Biochemist: Which surface does this nanobody cover on its target, a TIR domain-containing protein from Gammaproteobacteria? Both chains are numbered sequentially, without an antibody scheme.

Target: MYEKNESRVFISHSSKDKELIVNPMNSYFQANDIATWLDSYEIDYGDNIYLKVNEGIENSDVGLFVLTDNFFDSESGWPLSEFSTFFMEMMKSNKKVLMINAGVSPDKMHAMMKSYKYLTWNNSSALPEIANAVKRVLSA

Starting binder: QVQLQESGGGLVQAGGSLRLSCAASGSGLRIIVGGWYRQAPGKQREFVAISYDRNSDYAGSVKGRFTISRDNAKNTVYLQMNSLEPEDTAVYYCNVITRPNGYWGQGTQVTVSA

Structural biologist: A mostly helical patch, formed by target residues from Glu19 to Asp33 and from Asn123 to Lys135. The binder's CDR1 and CDR2 lie mainly against the first stretch, CDR3 spans both, and framework aromatics join in. All structures and binding effects here are computed, not measured.

Biochemist: What consequence does N95T have for predicted binding?

Structural biologist: It becomes much weaker. Asn95 in the binder's CDR3 hydrogen-bonds to target Ser124, and the variant has no reliable pose. Threonine can form hydrogen bonds too, but may be too short to make this one. The starting design remains our baseline.

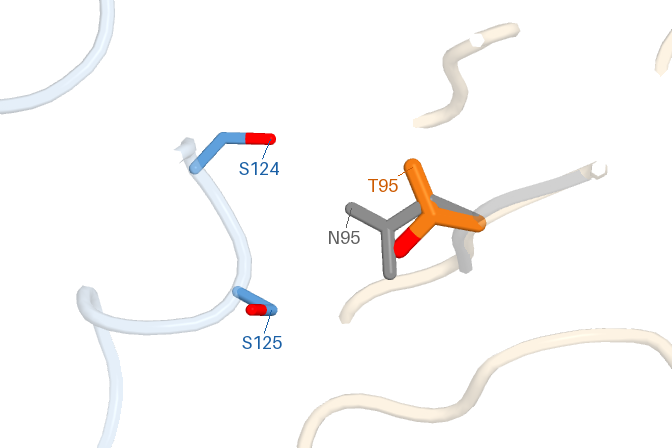
N95T overlaid on the earlier pose, with the old side chain gray, the new one orange, and target Ser124 and Ser125 blue. These views use one predicted model apiece and draw its polar contacts as dashes; a bond that most other predictions lack is treated as absent in the text.

Biochemist: Does the P100D variant lose predicted affinity?

Structural biologist: No, it is predicted to gain, and P100D enters the baseline. Proline and aspartate at this CDR3 position both only graze target Tyr28 and Pro128, so their contacts don't explain it. Removing proline's ring might let the loop settle more comfortably.

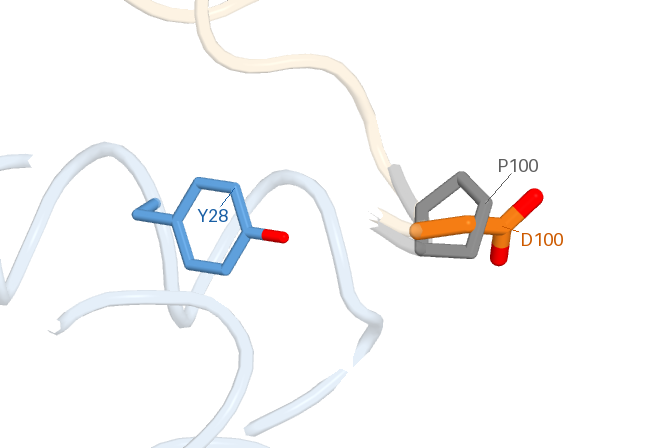
P100D beside target Tyr28.

Biochemist: Tell me what T98A with R99Y does to modelled affinity.

Structural biologist: The pair lowers it sharply. Both CDR3 residues hydrogen-bond through their backbones to target Tyr28. Arg99 also forms a salt bridge with target Asp33, bonds to the Ala31 backbone and rests against Asn32. The variant cannot be placed with confidence. Losing the salt bridge is a plausible cause, though either substitution could contribute.

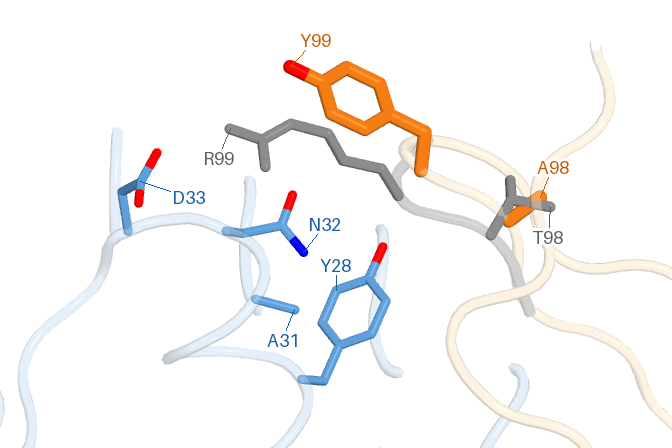
T98A and R99Y with target Tyr28, Ala31, Asn32 and Asp33.

Biochemist: How do T98D and G102A together affect binding?

Structural biologist: It is predicted to strengthen, so both join P100D in the baseline. In CDR3, Asp98 keeps the backbone bond to target Tyr28. Gly102 hardly reached target Pro128, whereas Ala102 sits against Ser125, although binder Ile97 loses its own contact with that serine. The added methyl may improve the fit, but neither substitution can take the credit alone.

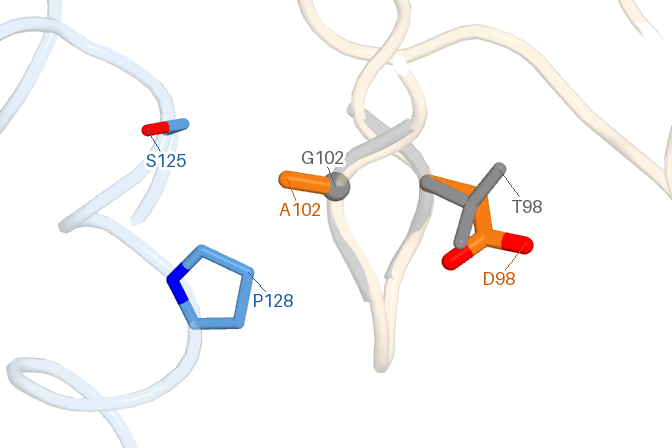
T98D and G102A with target Ser125 and Pro128.

Biochemist: Is Y52R expected to cost affinity?

Structural biologist: Yes, the predicted loss is large. Tyr52 in the binder's CDR2 lies against target Asn23, Pro24 and Ser27, and with arginine no convincing arrangement emerges. A flat ring probably suits this uncharged piece of helix better than a flexible, charged chain.

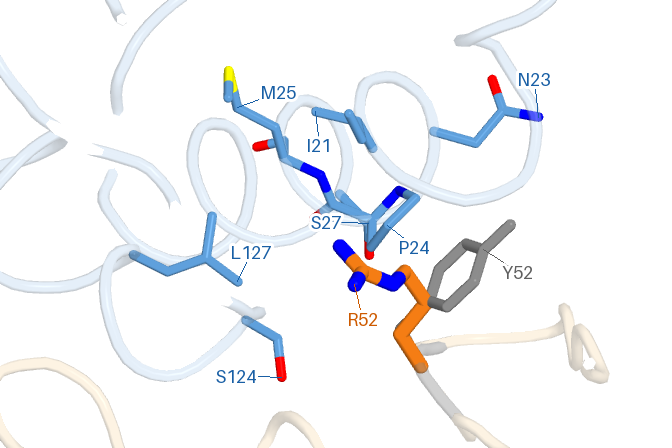
Y52R overlaid on the earlier pose, near target Asn23, Pro24 and Ser27.

Biochemist: Tell me what Y52F plus R99L does.

Structural biologist: It greatly lowers computed affinity and leaves the pose uncertain. Phenylalanine retains the ring that meets target Pro24, dropping only the hydroxyl, while leucine cannot replace arginine's salt bridge to target Asp33. With both changed, I can't say whether phenylalanine alone would be tolerated.

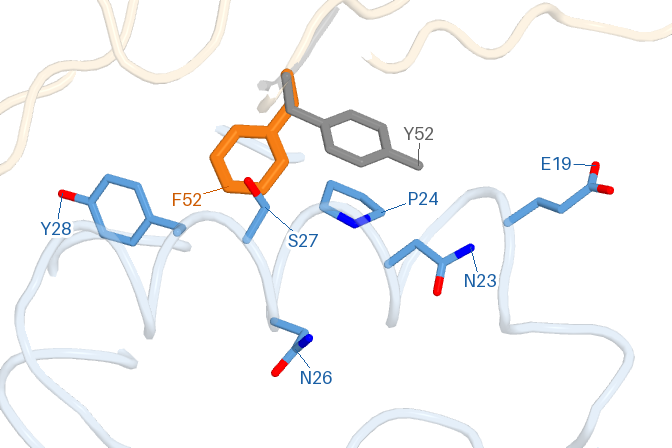
Y52F overlaid on the earlier pose, beside target Asn23, Pro24 and Ser27.

Biochemist: What consequence does R99E have?

Structural biologist: Predicted binding becomes far weaker, with no dependable pose. Binder Arg99 lies near the target's positive Lys135, which might seem to invite an acid. But glutamate would also face target Asp33, probably turning an attraction into a repulsion.

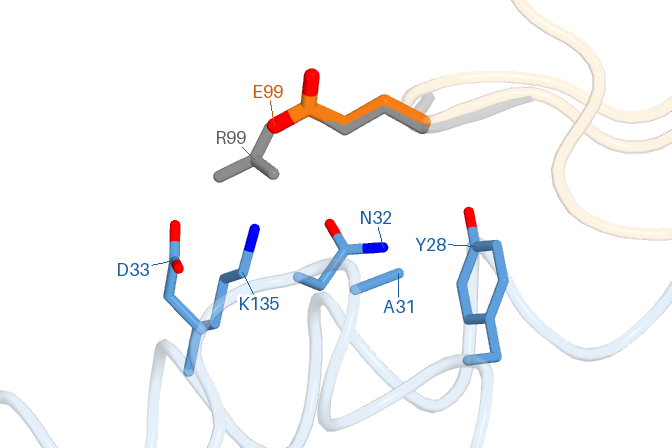
R99E overlaid on the earlier pose, with target Asp33 and Lys135.

Biochemist: Does the Y52K variant lose modelled affinity?

Structural biologist: Yes, a great deal, and the prediction finds no clear binding mode. Lysine offers a narrow chain where tyrosine presents a broad face to target Asn23, Pro24 and Ser27. As with arginine, lost packing and the cost of burying a charge could both matter.

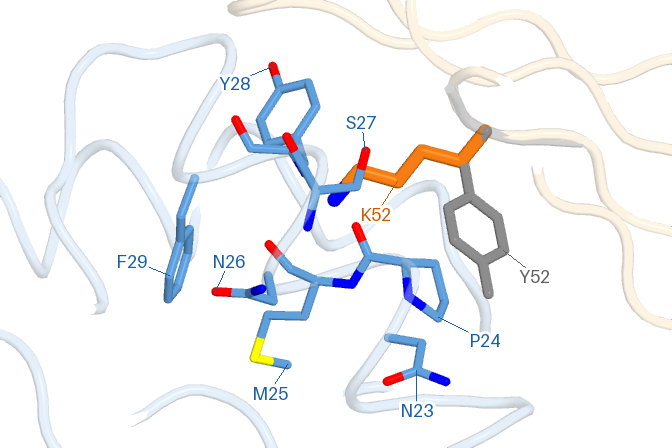
Y52K overlaid on the earlier pose, along target Asn23 to Phe29.

Biochemist: Tell me how Y52N with D57E changes things.

Structural biologist: Predicted affinity falls steeply. Asp57, also in CDR2, touches target Leu20 and the like-charged Glu19. Glutamate lengthens the side chain without removing that charge, while asparagine gives up the ring at binder position 52. The complex is too uncertain to reveal new contacts, and the two effects can't be separated.

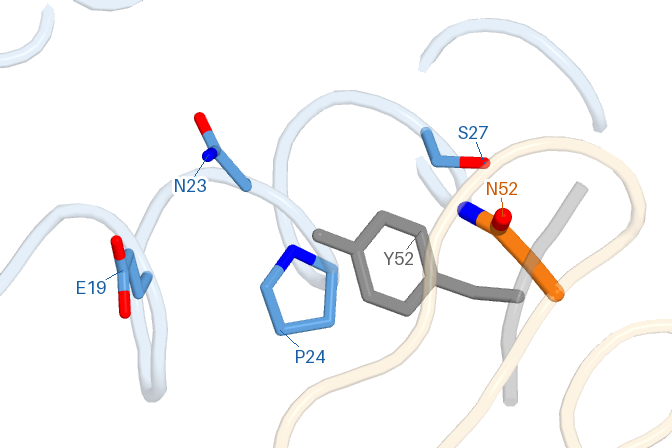
Y52N overlaid on the earlier pose, with target Glu19, Asn23, Pro24 and Ser27.

Biochemist: What does R99V mean for binding?

Structural biologist: It is predicted to weaken, though less drastically than with glutamate. Binder Val99 keeps the backbone hydrogen bond to target Tyr28 but loses the contacts with Ala31, Asn32 and Asp33. The like-charge pairing with target Lys135 also disappears, which apparently doesn't compensate. That suggests arginine's side chain contributes beyond what the backbone supplies.

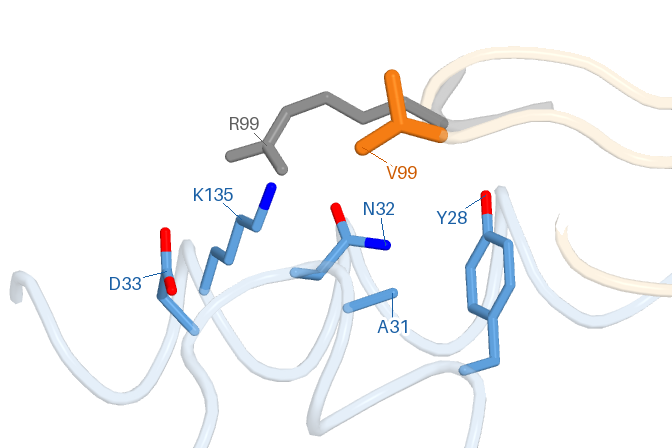
R99V with target Tyr28, Ala31, Asn32, Asp33 and Lys135.

Biochemist: Does Y52V with D53L give up predicted affinity?

Structural biologist: Yes, the computed drop is large, and no trustworthy pose remains. Valine is hydrophobic but probably too small to cover tyrosine's patch. Neighboring binder Asp53 only brushes target Ser27, yet a bulky leucine there could do its own harm.

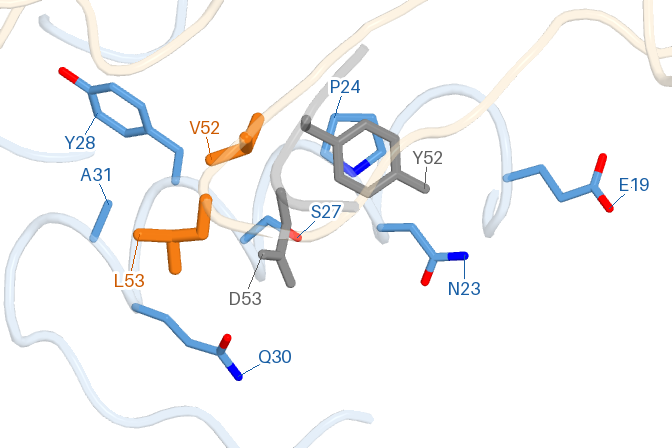
Y52V and D53L near target Asn23, Pro24 and Ser27.

Biochemist: Tell me the effect of Y52K with N101R.

Structural biologist: Modelled affinity is much lower, and the binder's placement is unresolved. Asn101 in CDR3 scarcely meets target Pro128. Y52K already does badly alone, and arginine at this peripheral position doesn't rescue it.

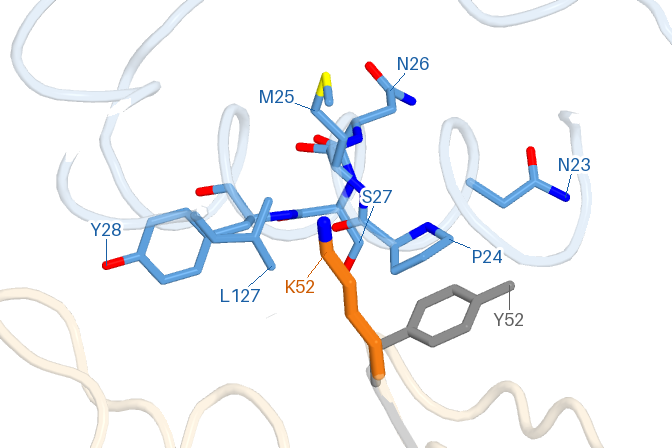
Y52K overlaid on the earlier pose, near target Pro24, Ser27 and Leu127.

Biochemist: What follows from R99G?

Structural biologist: Far weaker predicted binding, without a credible pose. Glycine has no side chain to reach target Asn32 or Asp33. It may also loosen CDR3, which could explain why it fares worse than valine.

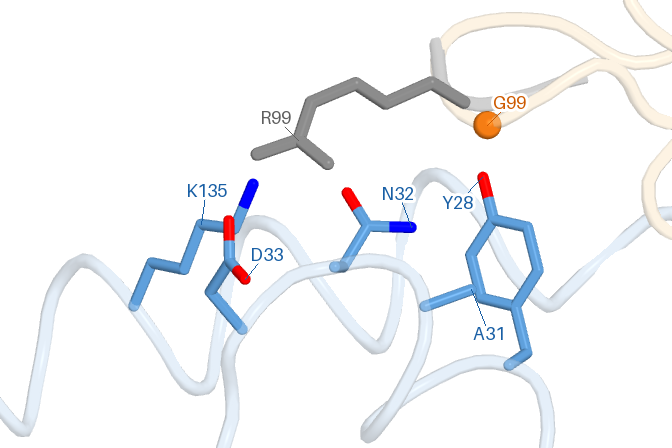
R99G overlaid on the earlier pose, with target Tyr28, Asn32 and Asp33.

Biochemist: Is Y52V with D57R predicted to lose affinity?

Structural biologist: Yes, the expected loss is severe. Arginine at binder position 57 could in principle pair with target Glu19, but there is no reliable structure to show it. Any benefit might be hidden by removing the Tyr52 ring.

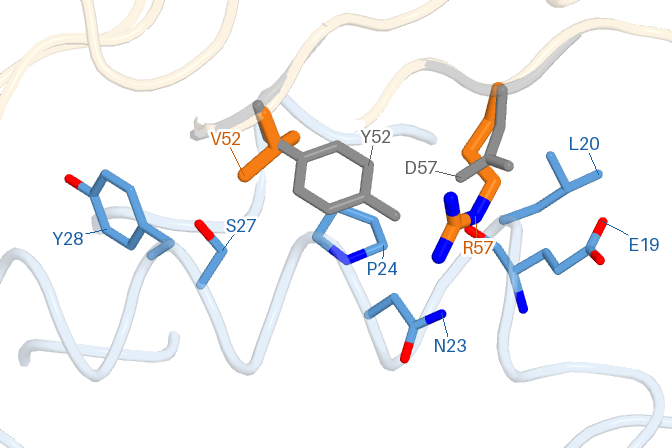
Y52V and D57R with target Glu19, Leu20, Pro24 and Ser27.

Biochemist: Tell me what D53N with D100S does to predicted affinity.

Structural biologist: It leaves it about unchanged, so neither is carried forward. Like the aspartates they replace, binder Asn53 skims target Ser27, and Ser100 skims target Tyr28 and Pro128. Neither negative charge appears essential, which fits the idea that the earlier gain at position 100 came from removing proline.

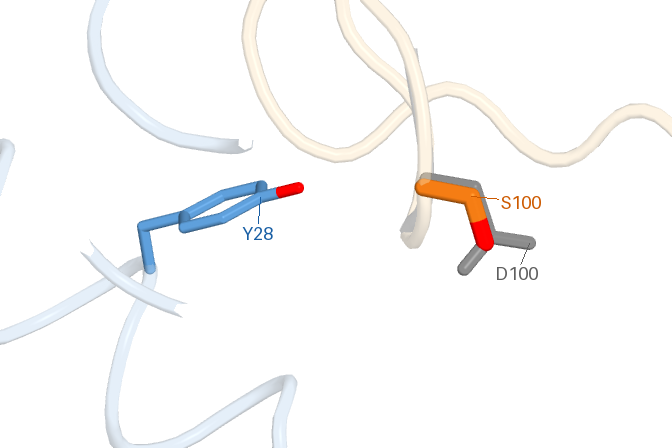
D100S beside target Tyr28.

Biochemist: What consequence does N101H have?

Structural biologist: Essentially none for predicted binding, and the baseline keeps Asn101. Histidine makes the same glancing contact with target Pro128, so its ring seems to find nothing more to hold.

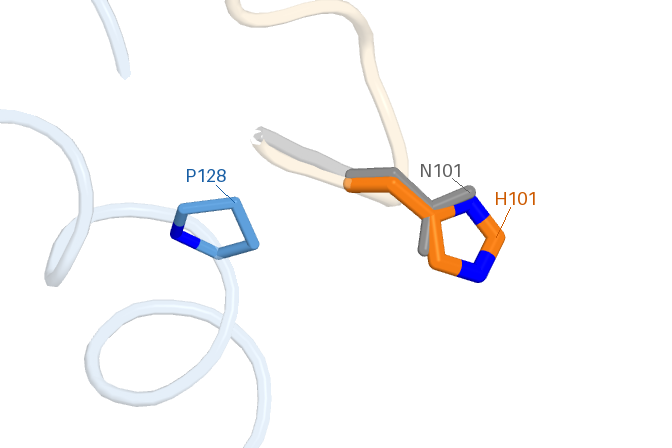
N101H beside target Pro128.

Biochemist: Does V33M with R99E lose computed affinity?

Structural biologist: Yes, heavily, and the prediction gives no secure pose. Val33 in CDR1 lightly touches target Tyr28, Ser124 and Leu127. Methionine might fill that space or crowd it, but R99E is so damaging alone that I can't tell which.

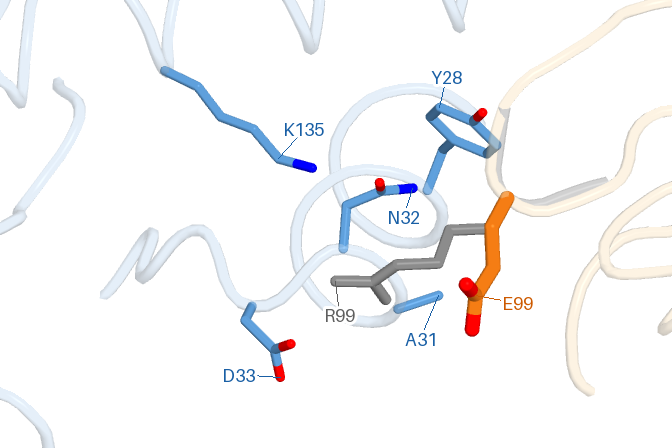
R99E overlaid on the earlier pose, near target Tyr28, Asp33 and Lys135.

Biochemist: Which design comes out best overall?

Structural biologist: The one carrying T98D, P100D and G102A, all in CDR3. It is predicted to bind far better than the starting design, with a confidently modelled interface.

Final binder: QVQLQESGGGLVQAGGSLRLSCAASGSGLRIIVGGWYRQAPGKQREFVAISYDRNSDYAGSVKGRFTISRDNAKNTVYLQMNSLEPEDTAVYYCNVIDRDNAYWGQGTQVTVSA

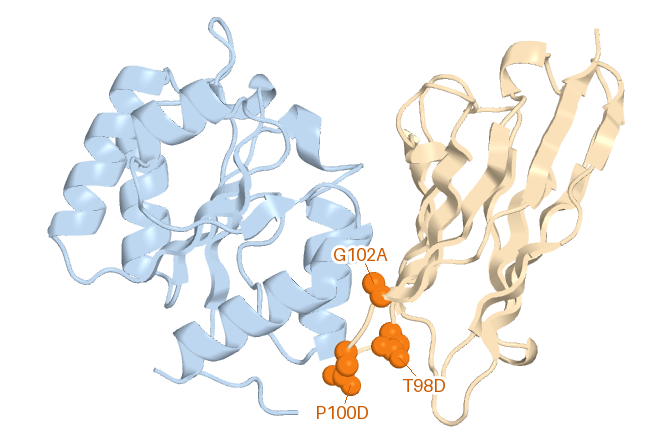
The final complex, with the target pale blue, the binder pale orange, and the T98D, P100D and G102A side chains as orange spheres.

Biochemist: So what does this target want from a binder?

Structural biologist: The predictions favor keeping three binder side chains: Tyr52 for broad packing around target Pro24, Asn95 for its hydrogen bond to target Ser124, and the long, positive Arg99 for reaching target Asp33. They argue against a basic residue at 52, threonine at 95, and an acidic or short residue at 99.

Around these, binder Ile32 and Ile97 pack against target Tyr28, and Ile50 against Pro24. In the framework, Phe47 covers target Leu20, while Tyr37 and Trp104 meet the Asn123 to Ser125 segment. No variant probes those contacts.

The room for predicted improvement lies beside binder Arg99: a small polar residue in place of proline at 100, and aspartate at 98 together with alanine at 102, all while preserving the backbone hydrogen bonds to target Tyr28.